The target was a Sel1 repeat family protein from Vibrio astriarenae.

Target sequence: MMKLRLLSLFVIAVLCRDVQAESIEATDWFEKGMEARYYLRDEQALENFEKAAKLGHVQAQFEVAKLLLYRELNQGEPHTQSLYWFTAAAEAQHAEAQYELALFYMDEYDNPDAPMLVRKWMAAAASNQHERAQIWIDNNSQIE

Starting nanobody (VHH), numbered sequentially rather than by an antibody scheme: EVQLVESGGGLVQAGGSLRLSCVASGIDISKNPMAWYRQPPGNERDWVATIILELTSYADSVKGRFTVSRDNAKNTLYLQMNSLEPEDTATYYCWDAMNDIWGQGTLVTVSS

Predicted complex (target, then binder):
């Protein structure tokens, strides 16, 4: 009994410490990214947000995805990088990322799994208070 | 040493098939967004295919003929190329989009 309780407390303490350390460093990089964005330094903002995003900072993952999407659209490049970061943020319950990911799958006409993925991510975004996703769910719940 | 090494290129007749491999060392690519690009002689590098976890997507010019896949146990990305045409002649590059690392390329030549 005491061994199991002590092991549980140790695991909890280790997990909390690791999460908090990453959050502190990740928050610092995120704030540097926000400062760079305020001064319209998009490349510096992307670099700083990427550091935070790789440390698990969810809002930074979304900011990286948006900046990469803009760059990909301007260059006529595929969404290899932006889609990855939208997916990471969406899995971490970021509502706007979930909505954006659903919109991406709406354009995947040749993907037979796309209708299911659209419904999955719209439902997730709606459950996280995303208004436009809730409207979509209300209009489409019987089909997908 | 972190590197991506492509192989499997060569000379093939139109209508033929090749399978390209990209072996990663020094990094684990099993969860990374990966892509294949190609550079035709004298032209810019063009996107071919992307794989993100289970999601795959393809350039219109190769859709239905090319398949990207990976074997996570071997830390390897593949490009199966079927129904090859002379317009597919290019140097093919593997890209780890997470780490922004490119392989050295492997030349594919499709003869008429």
């Amino acid at each position: 009994m005491m061994k199991l309780r002590l092991l549980s407390l140790f695991v909890i303490a280790v997990l909390c410490r690791d999460v908090q350390a990453e959050s502190i460093e990740a928050t610092d990089w995120f704030e540097k990214g926000m400062e760079a964005r305020y001064y319209l330094r998009d490349e510096q903002a992307l670099e700083n947000f990427e550091k935070a995003a790789k440390l698990g900072h969810v809002q930074a993952q979304f900011e990286v995805a948006k900046l990469l999407l803009y760059r990909e659209l301007n260059q006529g490049e595929p969404h290899t990088q932006s889609l990855y970061w939208f997916t990471a943020a969406a899995e971490a319950q970021h509502a706007e990322a979930q909505y954006e990911l659903a919109l991406f799958y709406m354009d995947e006409y040749d993907n037979p799994d796309a209708p299911m993925l659209v419904r999955k991510w719209m439902a997730a975004a709606a459950s996280n208070q995303h208004e436009r996703a809730q409207i979509w769910i209300d209009n489409n719940s019987q089909i997908e | 040493e972190v590197q991506l090494v492509e192989s499997g290129g060569g000379l093939v007749q139109a209508g033929g098939s090749l399978r390209l491999s990209c072996v990663a060392s020094g990094i684990d690519i099993s969860k990374n967004p990966m892509a294949w690009y190609r550079q035709p002689p004298g032209n810019e590098r063009d996107w071919v295919a992307t794989i993100i976890l289970e999601l795959t997507s393809y350039a219109d010019s190769v859709k239905g003929r090319f398949t990207v896949s990976r074997d996570n146990a071997k830390n390897t990305l593949y490009l199966q190329m079927n129904s090859l045409e002379p317009e597919d002649t290019a140097t093919y590059y593997c890209w780890d989009a997470m780490n922004d690392i490119w392989g050295q390329g492997t030349l594919v030549t499709v003869s008429s």

All structures and binding effects here were computed rather than measured, and they may be mistaken.

The first variant combined K31F and W95Q, which appeared to compromise predicted binding severely. In the starting binder, K31 in CDR1 only grazed the target's Y84, while W95 in CDR3 rested against the helical target residues T80 and Q81. The mutant could not be placed on the target with confidence. Losing the broad tryptophan ring was the likelier cause, although neither mutation was tested alone.

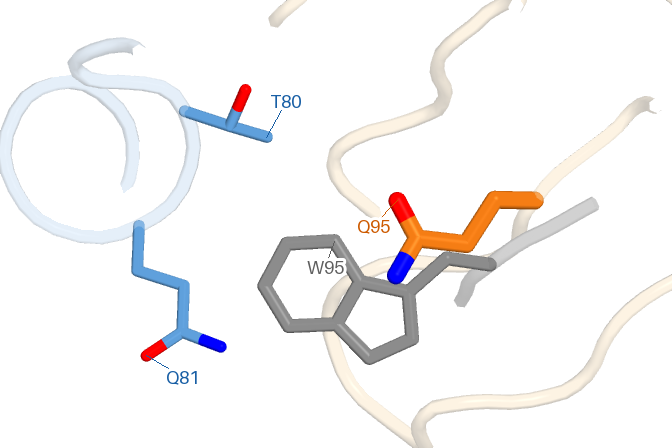
W95Q is shown beside target T80 and Q81, with the old side chain in gray, the new one in orange and the target's residues in blue. These views use one predicted model apiece and draw its polar contacts as dashes; the text counts only contacts that most of the models share.

Predicted binding after A35G was sharply reduced. The binder's A35, in CDR1, had made only marginal contact with target T80, yet the glycine variant had no reliable bound structure. So light a contact hardly explained the loss. Removing the methyl group may have left a cavity or loosened the backbone beneath the binding surface.

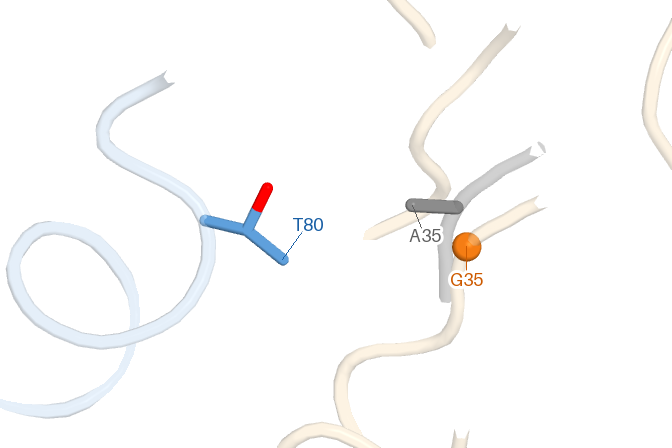
A35G is shown with target T80.

Modelled binding by the variant with M34L and T50Y fell far behind that of the running best, still the starting design. The binder's T50, in CDR2, had both hydrogen-bonded to and packed against target T80, which M34 in CDR1 merely brushed. No convincing complex emerged for the pair. A tyrosine was plausibly too large for the space beside T80, but an effect of M34L could not be excluded.

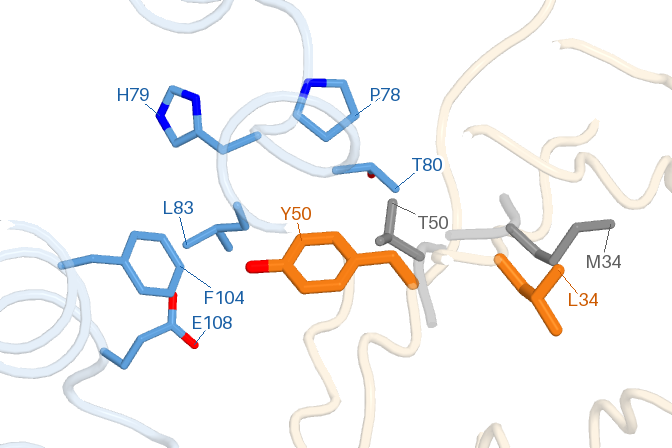
T50Y and M34L are shown among target P78, H79, T80, L83, F104 and E108.

The binder bearing A35P and A97Y was predicted to engage the target far less tightly than the running best. Its A35 had lain at the edge of target T80, and the backbone of A97 in CDR3 had hydrogen-bonded to target Q81. The variant's placement was too uncertain to show new contacts. Proline could have distorted the strand around position 35, tyrosine could have crowded CDR3 away from the helix, or both.

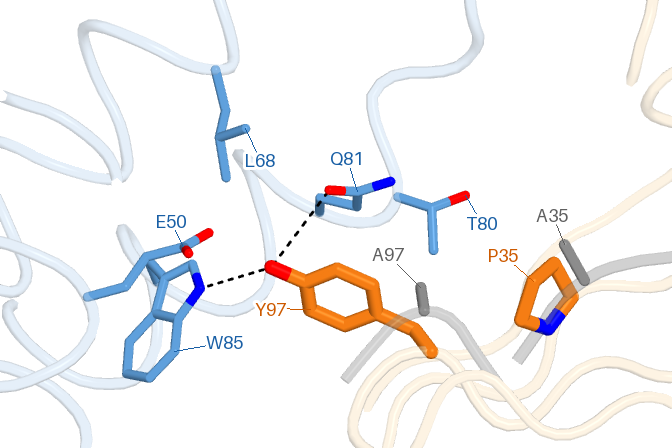
A97Y and A35P are shown with target E50, L68, T80, Q81 and W85.

In the calculations, L53F appeared to boost binding greatly. The leucine in CDR2 had made no consistent contact with the target, whereas phenylalanine lay against target Y84 and T87, about a helical turn apart. The larger, flat ring probably extended the interface by covering surface that leucine had left open. This variant became the running best.

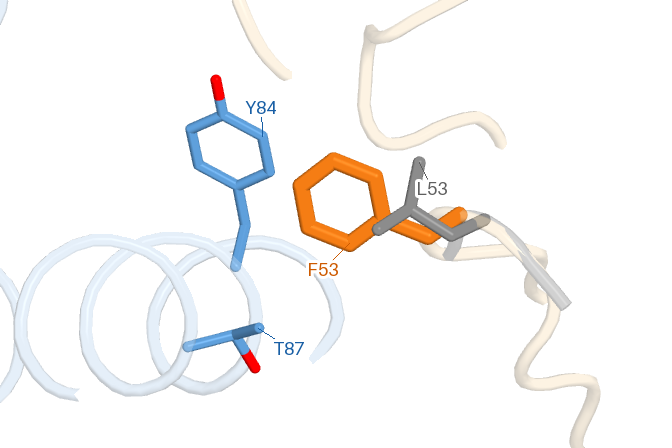
L53F is shown beside target Y84 and T87.

After P33I, computed binding dropped steeply. The binder's P33, in CDR1, had sat against target T80 and Y84, and with isoleucine there was no dependable binding mode. Hydrophobic character alone was evidently insufficient. Proline's compact ring may have fitted this stretch of helix while also holding the loop in shape.

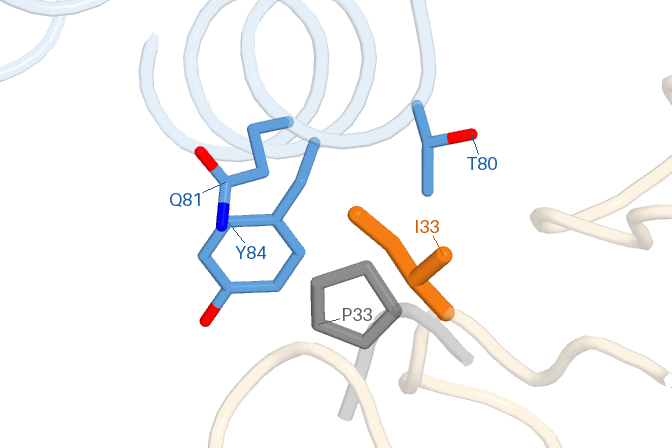
P33I is shown with target T80, Q81 and Y84.

Predicted binding by the M98L variant surpassed that of the running best. Methionine in CDR3 had packed against target Y84 and W85; leucine kept those contacts and also reached target K54. Its branched, less flexible side chain may have settled more readily against the aromatic rings and the hydrocarbon part of the lysine. M98L was carried forward alongside L53F.

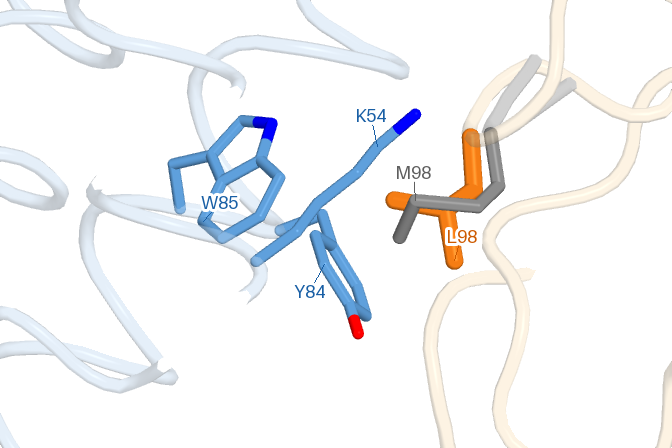
M98L is shown with target K54, Y84 and W85.

With I52F, the binder was expected to hold the target much less tightly than the running best did. Isoleucine in CDR2 had contacted target T80, L83 and Y84. Phenylalanine kept L83 and Y84 but traded T80 for T87, and the binder's neighboring F53 lost its hold on target Y84 and T87. The new ring seemed to displace a useful one, and an added contact between binder A97 and target T80 did not make up for it.

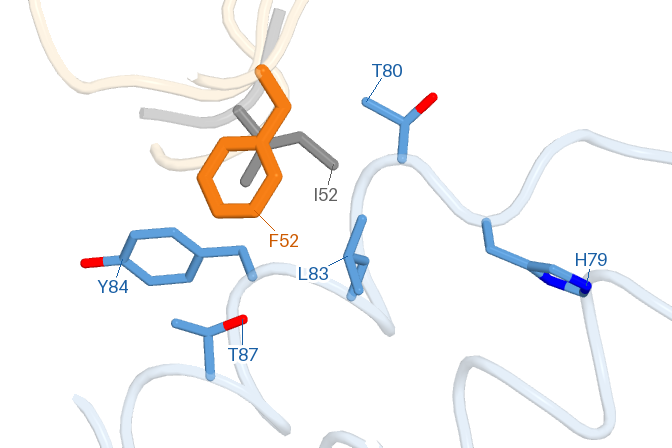
I52F is shown among target H79, T80, L83, Y84 and T87.

Together, L55H and N99Y appeared neutral for predicted binding. In the running best, L55 in CDR2 leaned on target F104. Histidine there touched target L83, F104, Y105 and E108 and hydrogen-bonded to E108. In CDR3, N99 had skimmed target K54, while tyrosine found no lasting partner. Either the broader contacts of histidine brought little, perhaps because burying polar groups has a cost, or the mutations offset each other. Neither was kept.

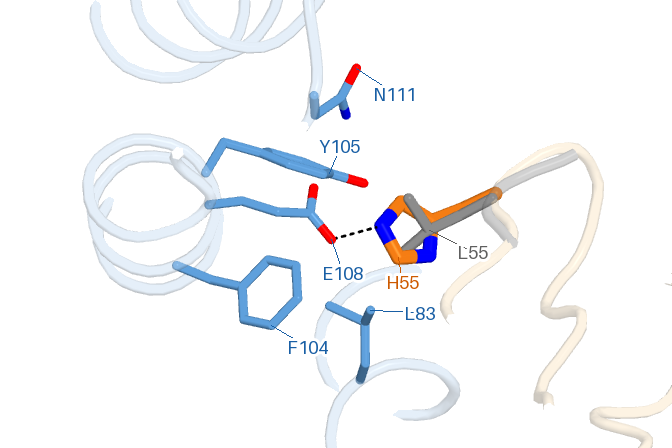
L55H is shown with target L83, F104, Y105, E108 and N111.

Binding to the target after T50S and I52V was predicted to improve. The binder's S50 preserved threonine's hydrogen bond and packing with target T80, and V52 met target T80, L83 and Y84 just as isoleucine had. The unchanged contacts did not explain the gain, though slightly smaller side chains may have let CDR2 sit more comfortably against the helix. Both mutations entered the running best, with their separate contributions unknown.

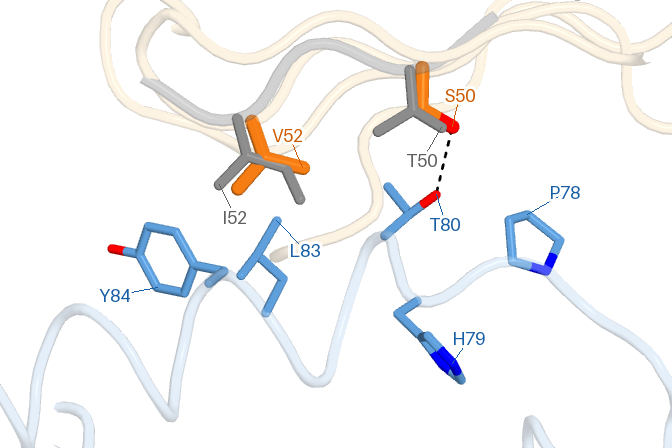
I52V and T50S are shown with target P78, H79, T80, L83 and Y84.

Computed binding by the variant with P33F and A97N trailed that of the running best by a wide margin. Binder P33 had packed against target T80 and Y84, and A97 had made the backbone hydrogen bond to target Q81. With both enlarged, no trustworthy complex was obtained. The earlier P33I result made the loss of proline a reasonable suspect, without clearing the asparagine.

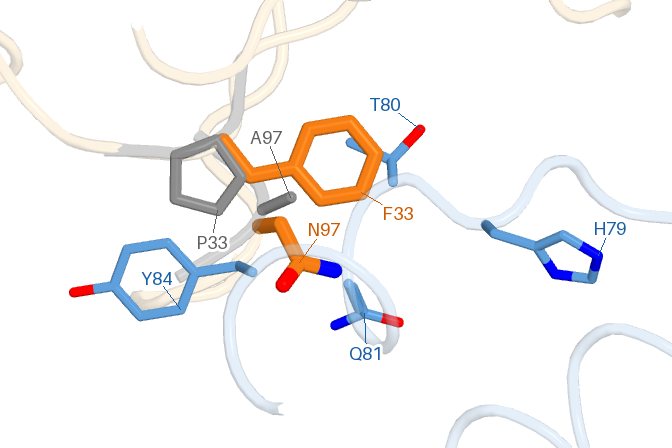
P33F and A97N are shown near target H79, T80, Q81 and Y84, with the variant laid onto the earlier design's pose.

The binder carrying S50D and A97S was modelled as engaging the target far more weakly than the running best. Its D50 still hydrogen-bonded to and packed against target T80, while S97 touched target Q81 without the backbone hydrogen bond that alanine had made. The loss of that bond, the cost of partly burying a charged aspartate, or both could have accounted for the decline.

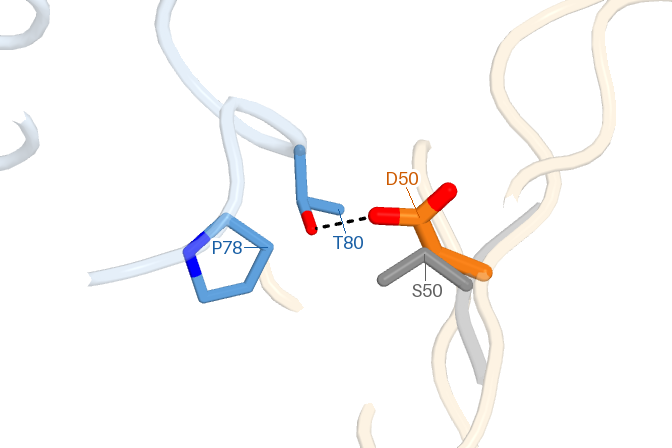
S50D is shown beside target P78 and T80.

P33A appeared to compromise binding in the model. Alanine kept the binder's contact with target Y84 but no longer reached T80, while binder L55 picked up target Y105. The setback was clear, though milder than the one with isoleucine. This suggested that a small residue could be accommodated here but could not replace proline's packing or rigidity.

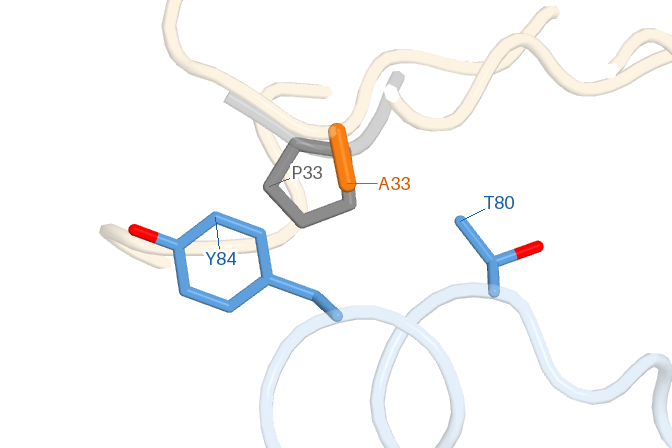
P33A is shown with target T80 and Y84.

Predicted binding after P33D was greatly reduced. Where the binder's proline had nestled against target T80 and Y84, aspartate left no well-defined bound arrangement. A carboxylate was probably a poor partner for the threonine methyl group and the tyrosine ring, and the mutation also removed proline's restraint on the backbone.

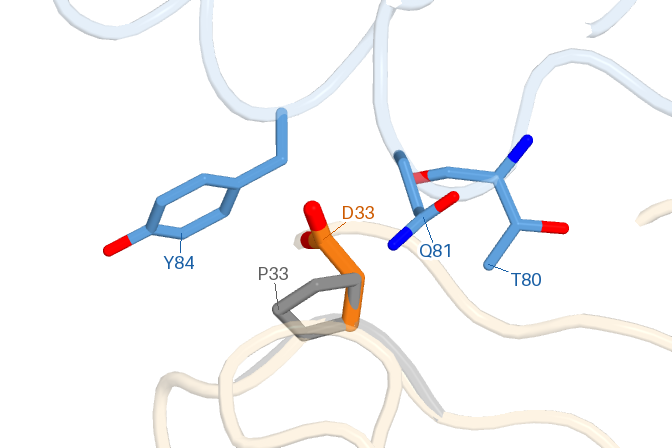
P33D is shown near target T80, Q81 and Y84, with the variant superimposed on the earlier design's pose.

The variant pairing P33F with F53M lagged far behind the running best in predicted binding. It altered both the binder's P33 contact with target T80 and Y84 and its F53 contact with target Y84 and T87, and it could not be positioned reliably. The result matched the other replacements of P33, so it said little about methionine at position 53.

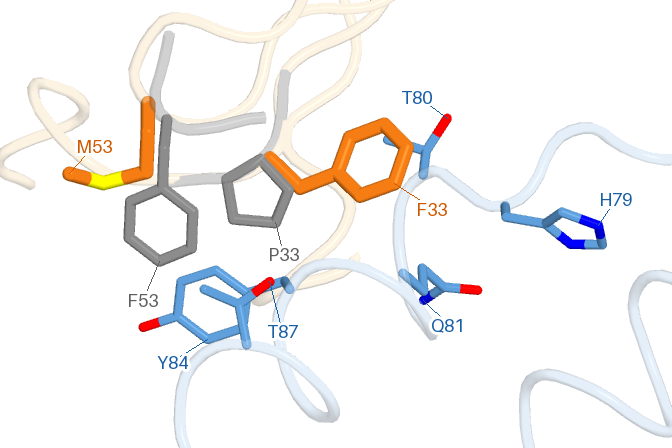
F53M and P33F are shown with target H79, T80, Q81, Y84 and T87, with the variant overlaid on the earlier design's pose.

The binder bearing F53Y was predicted to engage the target about as tightly as the running best. Tyrosine retained the packing against target Y84 and T87 and added a hydrogen bond to the backbone of Y84. The aromatic ring seemed to supply the benefit, with the new bond perhaps only repaying the hydroxyl's lost interactions with water. Phenylalanine stayed.

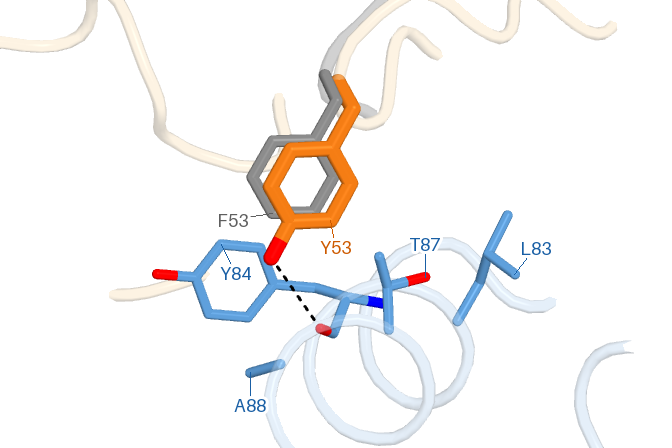
F53Y is shown with target L83, Y84, T87 and A88.

K31Y with V52A appeared to weaken computed binding substantially. The binder's Y31, like the lysine before it, only brushed target Y84. Its A52 kept Y84 but lost valine's contacts with target T80 and L83. Farther away, the hydrogen bond from binder Y37 to target E77 disappeared, binder A97 exchanged its backbone bond to target Q81 for simple packing, and binder L55 shifted from target F104 to Y105. An underfilled position 52 may have let the whole interface slip, although K31Y could have contributed.

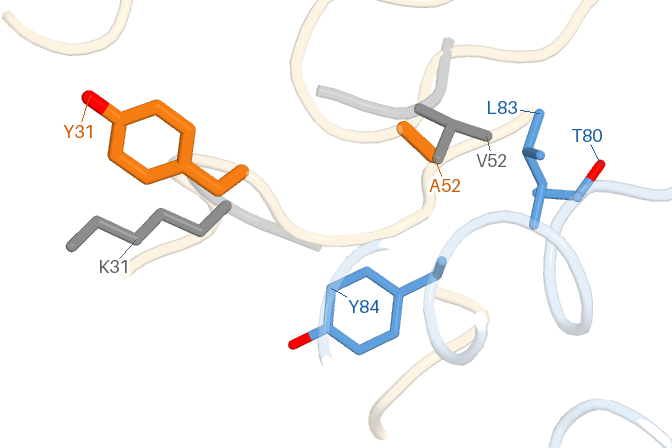
V52A and K31Y are shown with target T80, L83 and Y84.

The best design overall carried T50S, I52V, L53F and M98L. It was predicted to bind far better than the starting nanobody, and its interface was modelled with confidence.

Final sequence: EVQLVESGGGLVQAGGSLRLSCVASGIDISKNPMAWYRQPPGNERDWVASIVFELTSYADSVKGRFTVSRDNAKNTLYLQMNSLEPEDTATYYCWDALNDIWGQGTLVTVSS

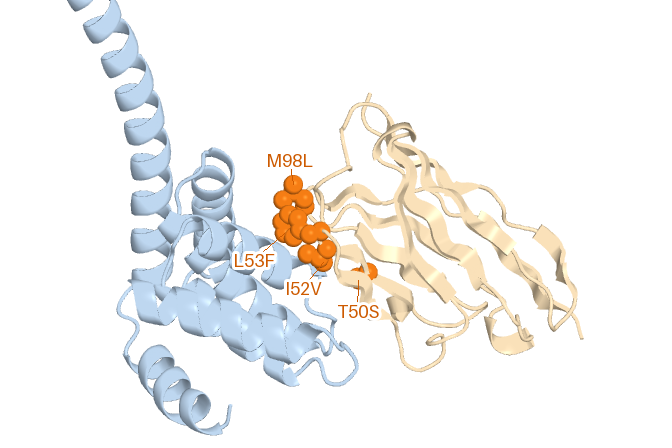
The whole final complex is shown with the target in pale blue, the binder in pale orange and the side chains that differ from the start as orange spheres.

Taken together, the predictions favored a binder that fitted closely along the target helix from T80 to T87, with compact residues near T80 and larger hydrophobic ones around Y84. The clearest individual gains came from an aromatic ring at binder position 53, where phenylalanine and tyrosine served about equally against target Y84 and T87, and from leucine at position 98 against target K54, Y84 and W85. Near target T80, the preferred binder residues were proline at 33, alanine at 35, a small hydroxyl side chain at 50 and a branched aliphatic one at 52, with serine and valine the best pair tried.

Around that center, the favored design kept binder W95 and the A97 backbone against target Q81, and binder L55 against target F104, where histidine also seemed tolerable. Its framework supplied a hydrogen bond from Y37 to target E77, packing from W47 on target P78 and a salt bridge from K63 to target D110, none of which was probed by mutation. The predictions argued directly against replacing the binder's P33, putting glycine at 35 or putting phenylalanine at 52. On the weaker evidence of paired mutations, they also discouraged bulk or negative charge at 50, alanine at 52, proline at 35, larger residues at 97 and the loss of W95.